# Designing a minibinder against a bacterial DUF2267 protein

A tryptophan sits on a largely helical face of this bacterial DUF2267 domain-containing protein, with a phenylalanine and a tyrosine nearby and arginines around them. That face is the site for a helical minibinder of 74 residues.

Target sequence: MDKLTFIKHVMEHANIQDQQAAERGVQIVFSLLSYRLTEEEQSDVAAQLSPDLKRMWNNRVWAANFYRLSGRRLKYRHLIELMSLVDNEIKREGLPINAEAITKAVFHVLKEHISQGESNDIALMLPGEIRDFYKAA

Starting binder: MRKLTKKEVARHEAIMLKAMAALMKGKATPKHKKDFEKSGRKMARHYAKKNGLEEQDVWNIFLEIIDQHRKQLQ

Predicted complex (target, then binder):
Amino acid sequence: MDKLTFIKHVMEHANIQDQQAAERGVQIVFSLLSYRLTEEEQSDVAAQLSPDLKRMWNNRVWAANFYRLSGRRLKYRHLIELMSLVDNEIKREGLPINAEAITKAVFHVLKEHISQGESNDIALMLPGEIRDFYKAA
Amino acid sequence: MRKLTKKEVARHEAIMLKAMAALMKGKATPKHKKDFEKSGRKMARHYAKKNGLEEQDVWNIFLEIIDQHRKQLQ
Repeated sequence: MDKLTFIKHVMEHANIQDQQAAERGVQIVFSLLSYRLTEEEQSDVAAQLSPDLKRMWNNRVWAANFYRLSGRRLKYRHLIELMSLVDNEIKREGLPINAEAITKAVFHVLKEHISQGESNDIALMLPGEIRDFYKAA
Repeated sequence: MRKLTKKEVARHEAIMLKAMAALMKGKATPKHKKDFEKSGRKMARHYAKKNGLEEQDVWNIFLEIIDQHRKQLQ
């Protein structure tokens, strides 16, 4: 699945009209998700993505690591913390999207496009409440 | 200019980060802006090569960080 199709599926699941806002939402969720993954798991996800989507994923992996140098904090453990981080980034950019809706949509569409084994590996990296949310997405 | 030495990387990274901090706070002098453009471009190329990314993508990430911080202050 290419990047444009991925974003359009996210827009459908999150009821988003603005494609640029949806793309930014996907990038936000990818950054936060990648922060929970090991380097090996980040690479395994990338290996299953089309070139355009892989490029975006790899950029968000690097950006998440680089944000530590800028003093930004991406650490979270509970679902409410994840939702607050997503919401804060949405508000920072003035995006007309819902934090829970975009997070759920991105997890859903990602699971459609990676192997079941890779999806299970991701779930194991997530803390309990977030793991349950990811699995139900 | 293709490859920076370890000392050059350390120097340009320090210059870039100082300039980025000033830009994020809205207190950048003309020198900070020139330093960011020059050292930031060199560091974007360095990071892109090291991490298998595109130079322009890394540069755009630098701009994203600066822009997001300024919007928070408004």

All structures and changes in binding described here come from computation, not from measurement.

At the start, the binder's three helices surround the target's Trp62 and Phe66, and the third also offers polar side chains to the target's arginines. Each trial makes replacements in the binder and is compared with the best design so far.

## K42L + E64Q + Q68D + H69F

What happens when charges are rearranged on the second and third helices? The variant is expected to be a much weaker binder, and it cannot be placed reliably. Glu64 formed salt bridges with the target's Arg24 and Arg60, which neutral glutamine cannot do. Gln68 hydrogen-bonded to the target's Arg72 and Glu93, His69 rested on that same arginine, and Lys42 had no lasting partner. Lost charge pairing is one possible cause.

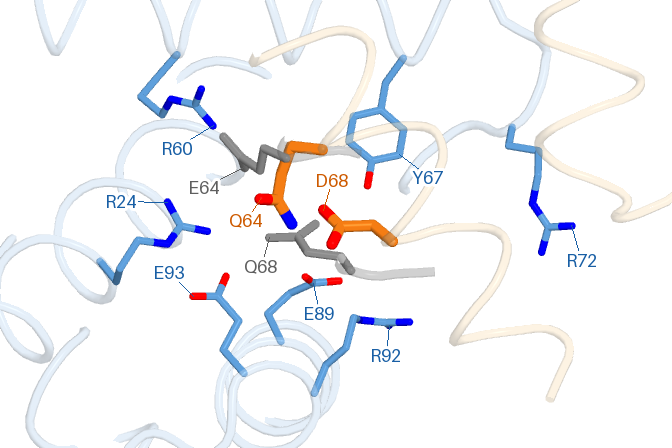
Q68D and E64Q near the target's Arg24, Arg60 and Arg72, with old side chains gray, new ones orange and target residues blue. Here and below, any dashes link polar atoms that lie close in one sampled model; the discussion ignores those that don't recur across predictions.

## L17F + I61F

How do two added aromatic rings fare? The pair is predicted to destabilize the complex severely, leaving its geometry uncertain. Leu17, on the first helix, only grazed the target's Phe66. Ile61, on the third, nestled against the target's Asn59, Trp62 and Ala63, where a ring may be too bulky.

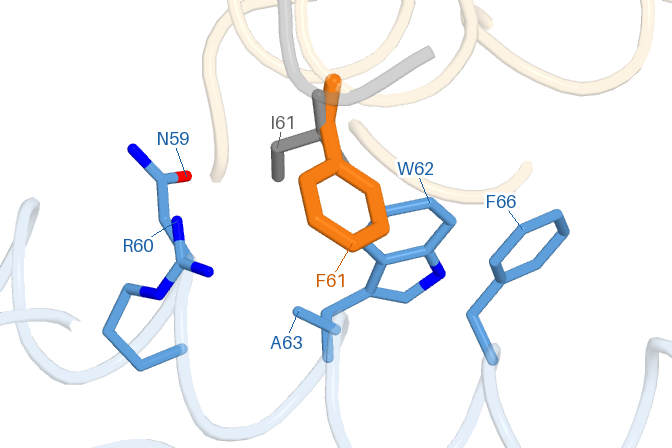
I61F beside the target's Asn59, Trp62 and Ala63.

## L17F + M24R + N51H + K71R

What about phenylalanine at 17 in different company? This design is expected to be a stronger binder, and all four replacements are carried forward. Phe17 lies against the target's Phe66, Leu69 and Ser70, covering more surface than leucine did. Arg71 hydrogen-bonds to the backbone of the target's Arg92, while the binder's Gln72 loses its bond to that residue. His51 keeps asparagine's contact with the target's Trp62, and the binder's Arg24, like the methionine before it, just brushes the target's Ser70.

No one replacement can claim the gain, but the result points to I61F as the likelier problem in the previous trial.

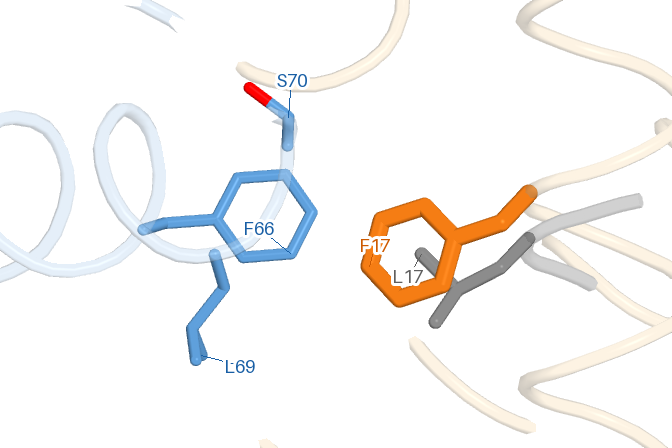
L17F beside the target's Phe66, Leu69 and Ser70.

## Y47F + L53V + I61F + Q68D

Can the side chains around the tryptophan be reshaped? A much weaker binder is expected, with no dependable placement. Tyr47, Leu53 and Ile61 all touched the target's Trp62, and Gln68 bonded to its Arg72. Removing a hydroxyl, shortening a loop residue and enlarging Ile61 together may spoil the fit. Q68D could also contribute.

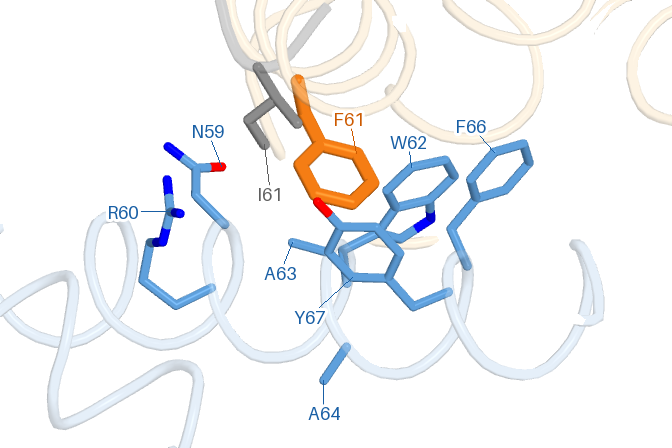
I61F among the target's Asn59, Trp62, Ala63 and Phe66.

## K38E + Q68D

Does extra negative charge suit an arginine-rich site? This variant is expected to be a weaker binder, though with some doubt. Position 38 has no stable target contact before or after. Gln68 bonded to the target's Arg72 and leaned on its Arg92, whereas the shorter Asp68 engages neither, suggesting that charge cannot make up for reach. The binder's Leu53 also leaves the target's Asn58.

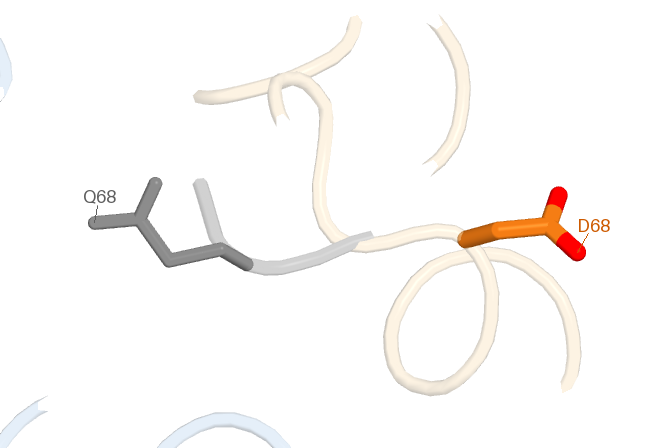
Q68D, with the old binder superimposed on the new pose and no target residue near enough to draw.

## I61F + Q68D + R70K + R71K

What if two arginines become lysines alongside I61F and Q68D? The set is predicted to destabilize the complex greatly, and no trustworthy arrangement emerges. Arg70 had no regular partner, but Arg71 bonded to the backbone of the target's Arg92. With Ile61's packing and Gln68's hydrogen bond also at stake, the lysines cannot be judged separately.

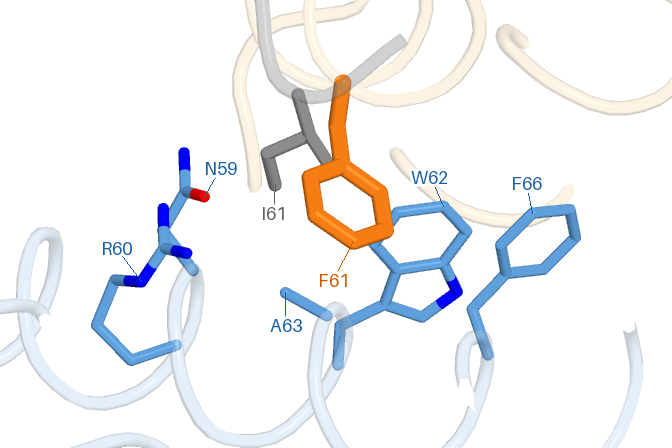
I61F next to the target's Asn59, Arg60 and Trp62.

## K3E + S39A

Do positions away from the interface matter? Together these are predicted to stabilize the complex, and both join the best design so far. Neither position makes a lasting target contact before or after, so direct contacts do not explain the gain. Alanine favors helices and might firm up the second one.

In this design's model, the binder's Arg24 hydrogen-bonds to the target's Ser70, and Gln68 bonds to the target's Tyr67 instead of Arg72.

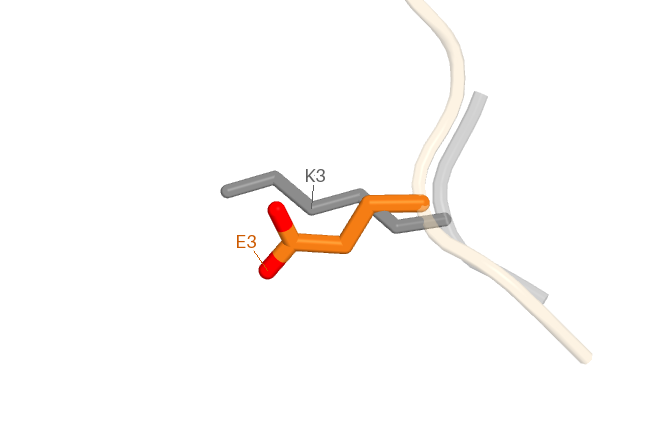
K3E, with no target residue close enough to be shown.

## D57L + E64R

How does the third helix do with two acids exchanged? The result is expected to be a far weaker binder, whose position is unresolved. Asp57 formed a salt bridge with the target's Arg55 and a hydrogen bond with its Asn59, and leucine can make neither. Arginine at 64 would face the target's Arg24 and Arg60, plausibly turning attraction into repulsion.

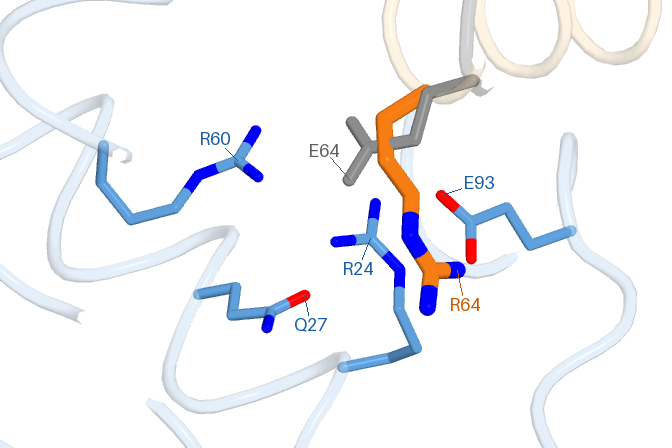
E64R overlaid on the earlier design's pose, near the target's Arg24, Arg60 and Glu93.

## M20Q + R24N + D57E + I61M

What if Asp57 keeps its charge but lengthens, while three other contacts change? This combination is predicted to destabilize the complex sharply, with no credible pose. Met20 lay across the target's Phe66, Tyr67 and Ser70, a largely aromatic surface that may suit glutamine poorly. Asparagine is much shorter than the binder's Arg24, which reached the target's Ser70. Glu57 and Met61 alter the shapes presented to the target's Asn59. Any of these could be responsible.

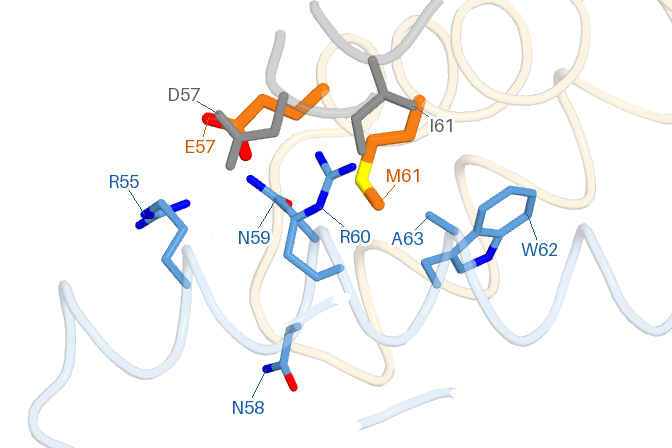
I61M and D57E near the target's Arg55, Asn59 and Trp62.

## Y47L + D57Q

Can leucine stand in for a ring, and an amide for an acid? Here a much weaker binder is expected, and its docking is uncertain. Tyr47, on the second helix, spanned the target's Trp62 and Phe66, and leucine offers less surface. Glutamine at 57 cannot retain the salt bridge to the target's Arg55.

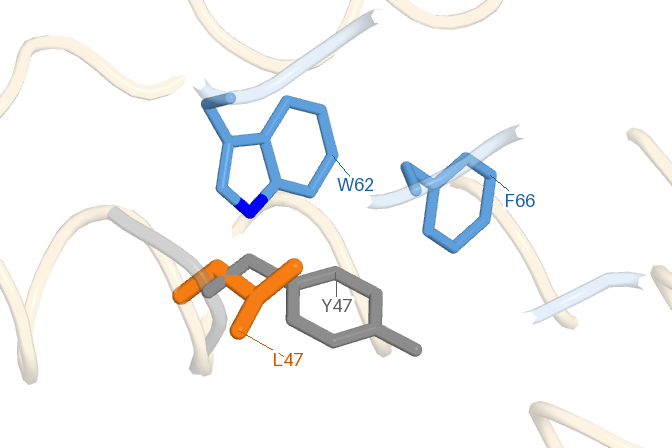
Y47L mapped onto the earlier design's pose, beside the target's Trp62 and Phe66.

## F17Y + Y47W + E64D + R71E

What follows from larger aromatics, a shorter acid and a charge reversal? They are predicted to destabilize the complex heavily, and no clear binding mode remains. Phe17 and Tyr47 both met the target's Phe66, where extra bulk may not fit. Aspartate at 64 may fall short of the target's arginines. Glutamate at 71 cannot donate arginine's hydrogen bond and would bring like charge toward the target's Glu93.

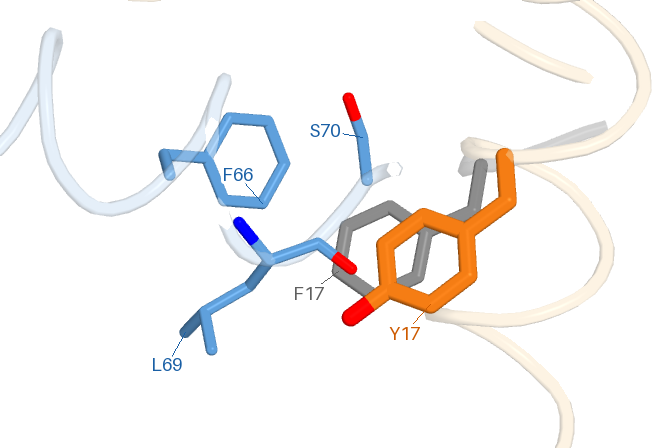
F17Y set on the earlier design's pose, by the target's Phe66, Leu69 and Ser70.

## F17L + L53S + E54Q + Q68R

How does restoring Leu17 work out with changes in the loop and at 68? The variant is expected to be a far weaker binder, lacking a well-defined pose. Leu17 and Ser53 offer less nonpolar surface to the target's Phe66 and Trp62, respectively. Gln54 removes an acid that rested on the target's Arg55, and Arg68 adds positive charge near its Arg92. Their separate effects are unknown.

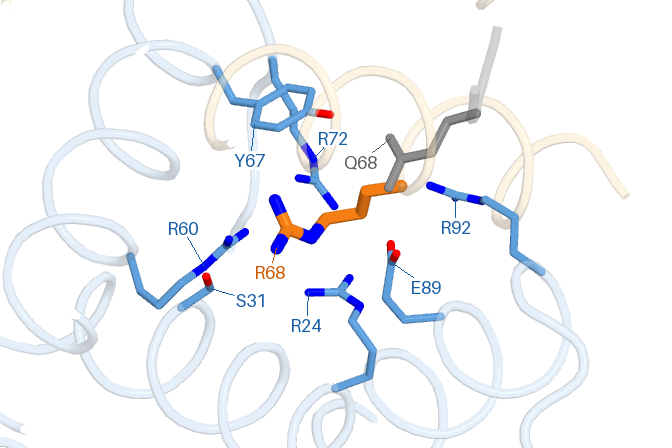
Q68R placed on the earlier design's pose, near the target's Tyr67, Arg72 and Arg92.

## I61M + F62I

Is one hydrophobic side chain as good as another? These two are predicted to destabilize the complex greatly, making its structure unreliable. The binder's Ile61 and Phe62 both pressed on the target's Trp62, with Phe62 also meeting its Phe66. The replacements stay nonpolar, which suggests that shape matters too.

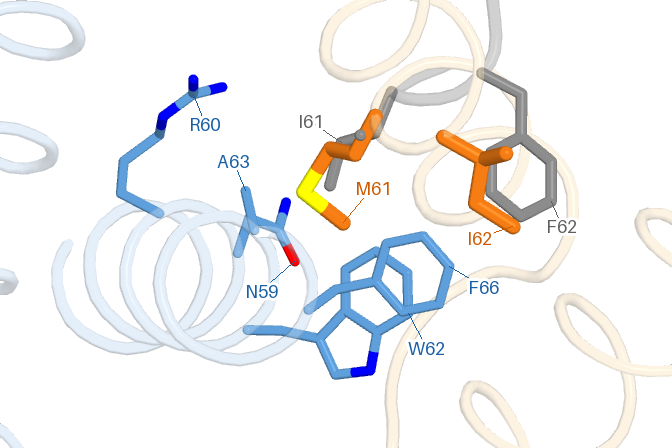
I61M and F62I around the target's Trp62, Ala63 and Phe66.

## M20N + I65T

What do small polar residues do at the aromatic patch? The design is expected to be a much weaker binder, with no convincing placement. Met20 and Ile65 both covered the target's Phe66 and Tyr67. Asparagine and threonine probably cover those rings less well, and burying their polar groups would be costly.

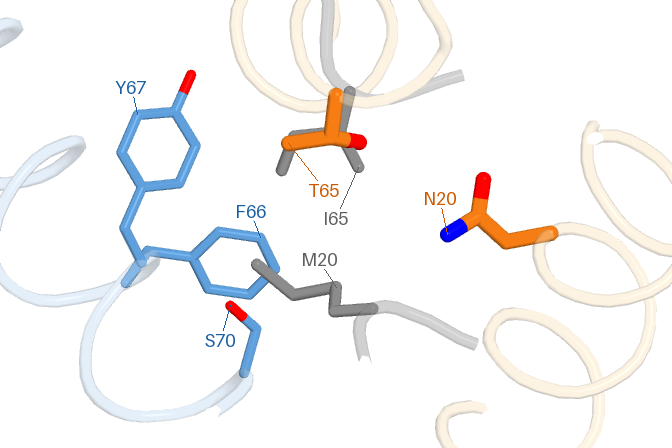
I65T and M20N by the target's Phe66, Tyr67 and Ser70.

## E54Y + F62I

What if a ring moves into the loop as another leaves the third helix? The exchange is predicted to destabilize the complex strongly. Tyr54 still touches the target's Arg55, and Ile62 still touches its Trp62 and Phe66. Elsewhere, despite some new packing, the binder's Asp57 loses its salt bridge, its Arg24 loses a hydrogen bond to the target's Ser70, and Met20 leaves the target's Tyr67. Keeping local contacts apparently does not guarantee the wider fit.

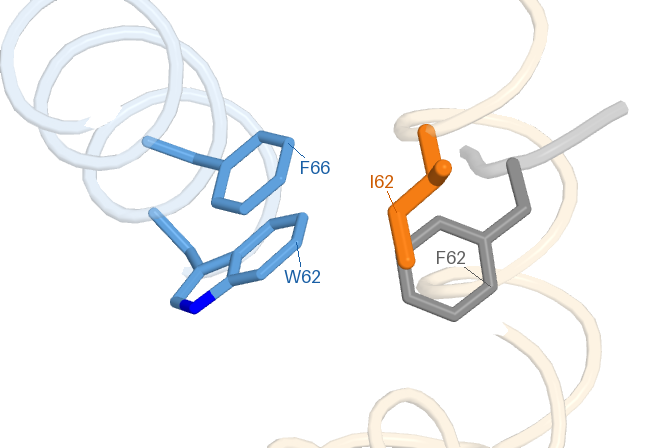
F62I against the target's Trp62 and Phe66.

## M20H + Q68D

How does histidine at 20 pair with aspartate at 68? A far weaker binder is expected, and it shifts on the target. His20 keeps none of methionine's contacts with the target's Phe66, Tyr67 and Ser70. Asp68 loses glutamine's hold on the target's Tyr67 and Arg92, and the binder's Arg24 gives up a hydrogen bond to the target's Ser70. Both new side chains seem poorly matched to these surfaces.

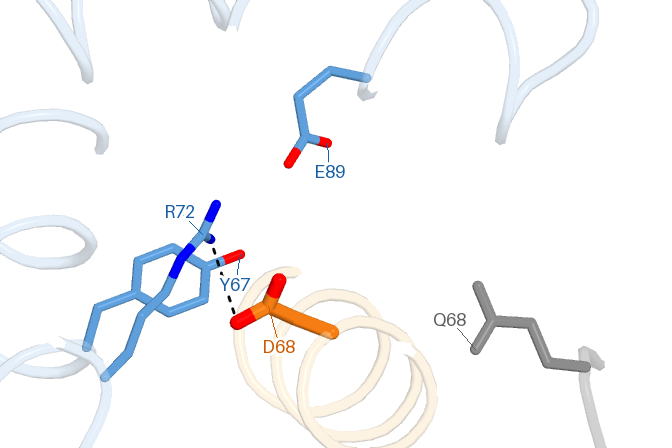
Q68D near the target's Tyr67, Arg72 and Glu89, with the old binder superimposed on the new pose.

## The final design

The best design overall carries K3E + L17F + M24R + S39A + N51H + K71R. It is expected to be a much stronger binder than the starting design, and its interface is modelled with confidence.

Final sequence: MRELTKKEVARHEAIMFKAMAALRKGKATPKHKKDFEKAGRKMARHYAKKHGLEEQDVWNIFLEIIDQHRRQLQ

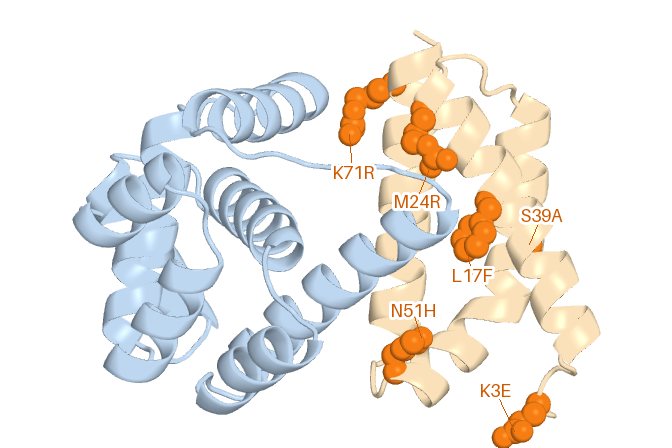
The whole final complex, with the target pale blue, the binder pale orange and side chains that differ from the start as orange spheres.

## What this target wants

The predictions favor a closely fitted, mostly nonpolar cover for the target's Trp62, Phe66 and Tyr67. The binder supplies aromatic rings at Phe17, Tyr47, His51 and Phe62, and aliphatic side chains at Met16, Met20, Leu53, Val58, Ile61 and Ile65.

Around that core, they favor the binder's Asp57 facing the target's Arg55, and Glu64 facing the target's Arg24 and Arg60. Long hydrogen-bonding side chains complete the rim: the binder's Arg24, Gln68 and Arg71 reach the target's Ser70, Tyr67 and Arg92 backbone, respectively.

The predictions disfavor polar residues at binder position 20, phenylalanine or methionine at 61, isoleucine at 62, aspartate or arginine at 68, and changes to the acids at 57 and 64, even ones that preserve charge. Every replacement was tried in combination, so these preferences are inferred from recurring patterns.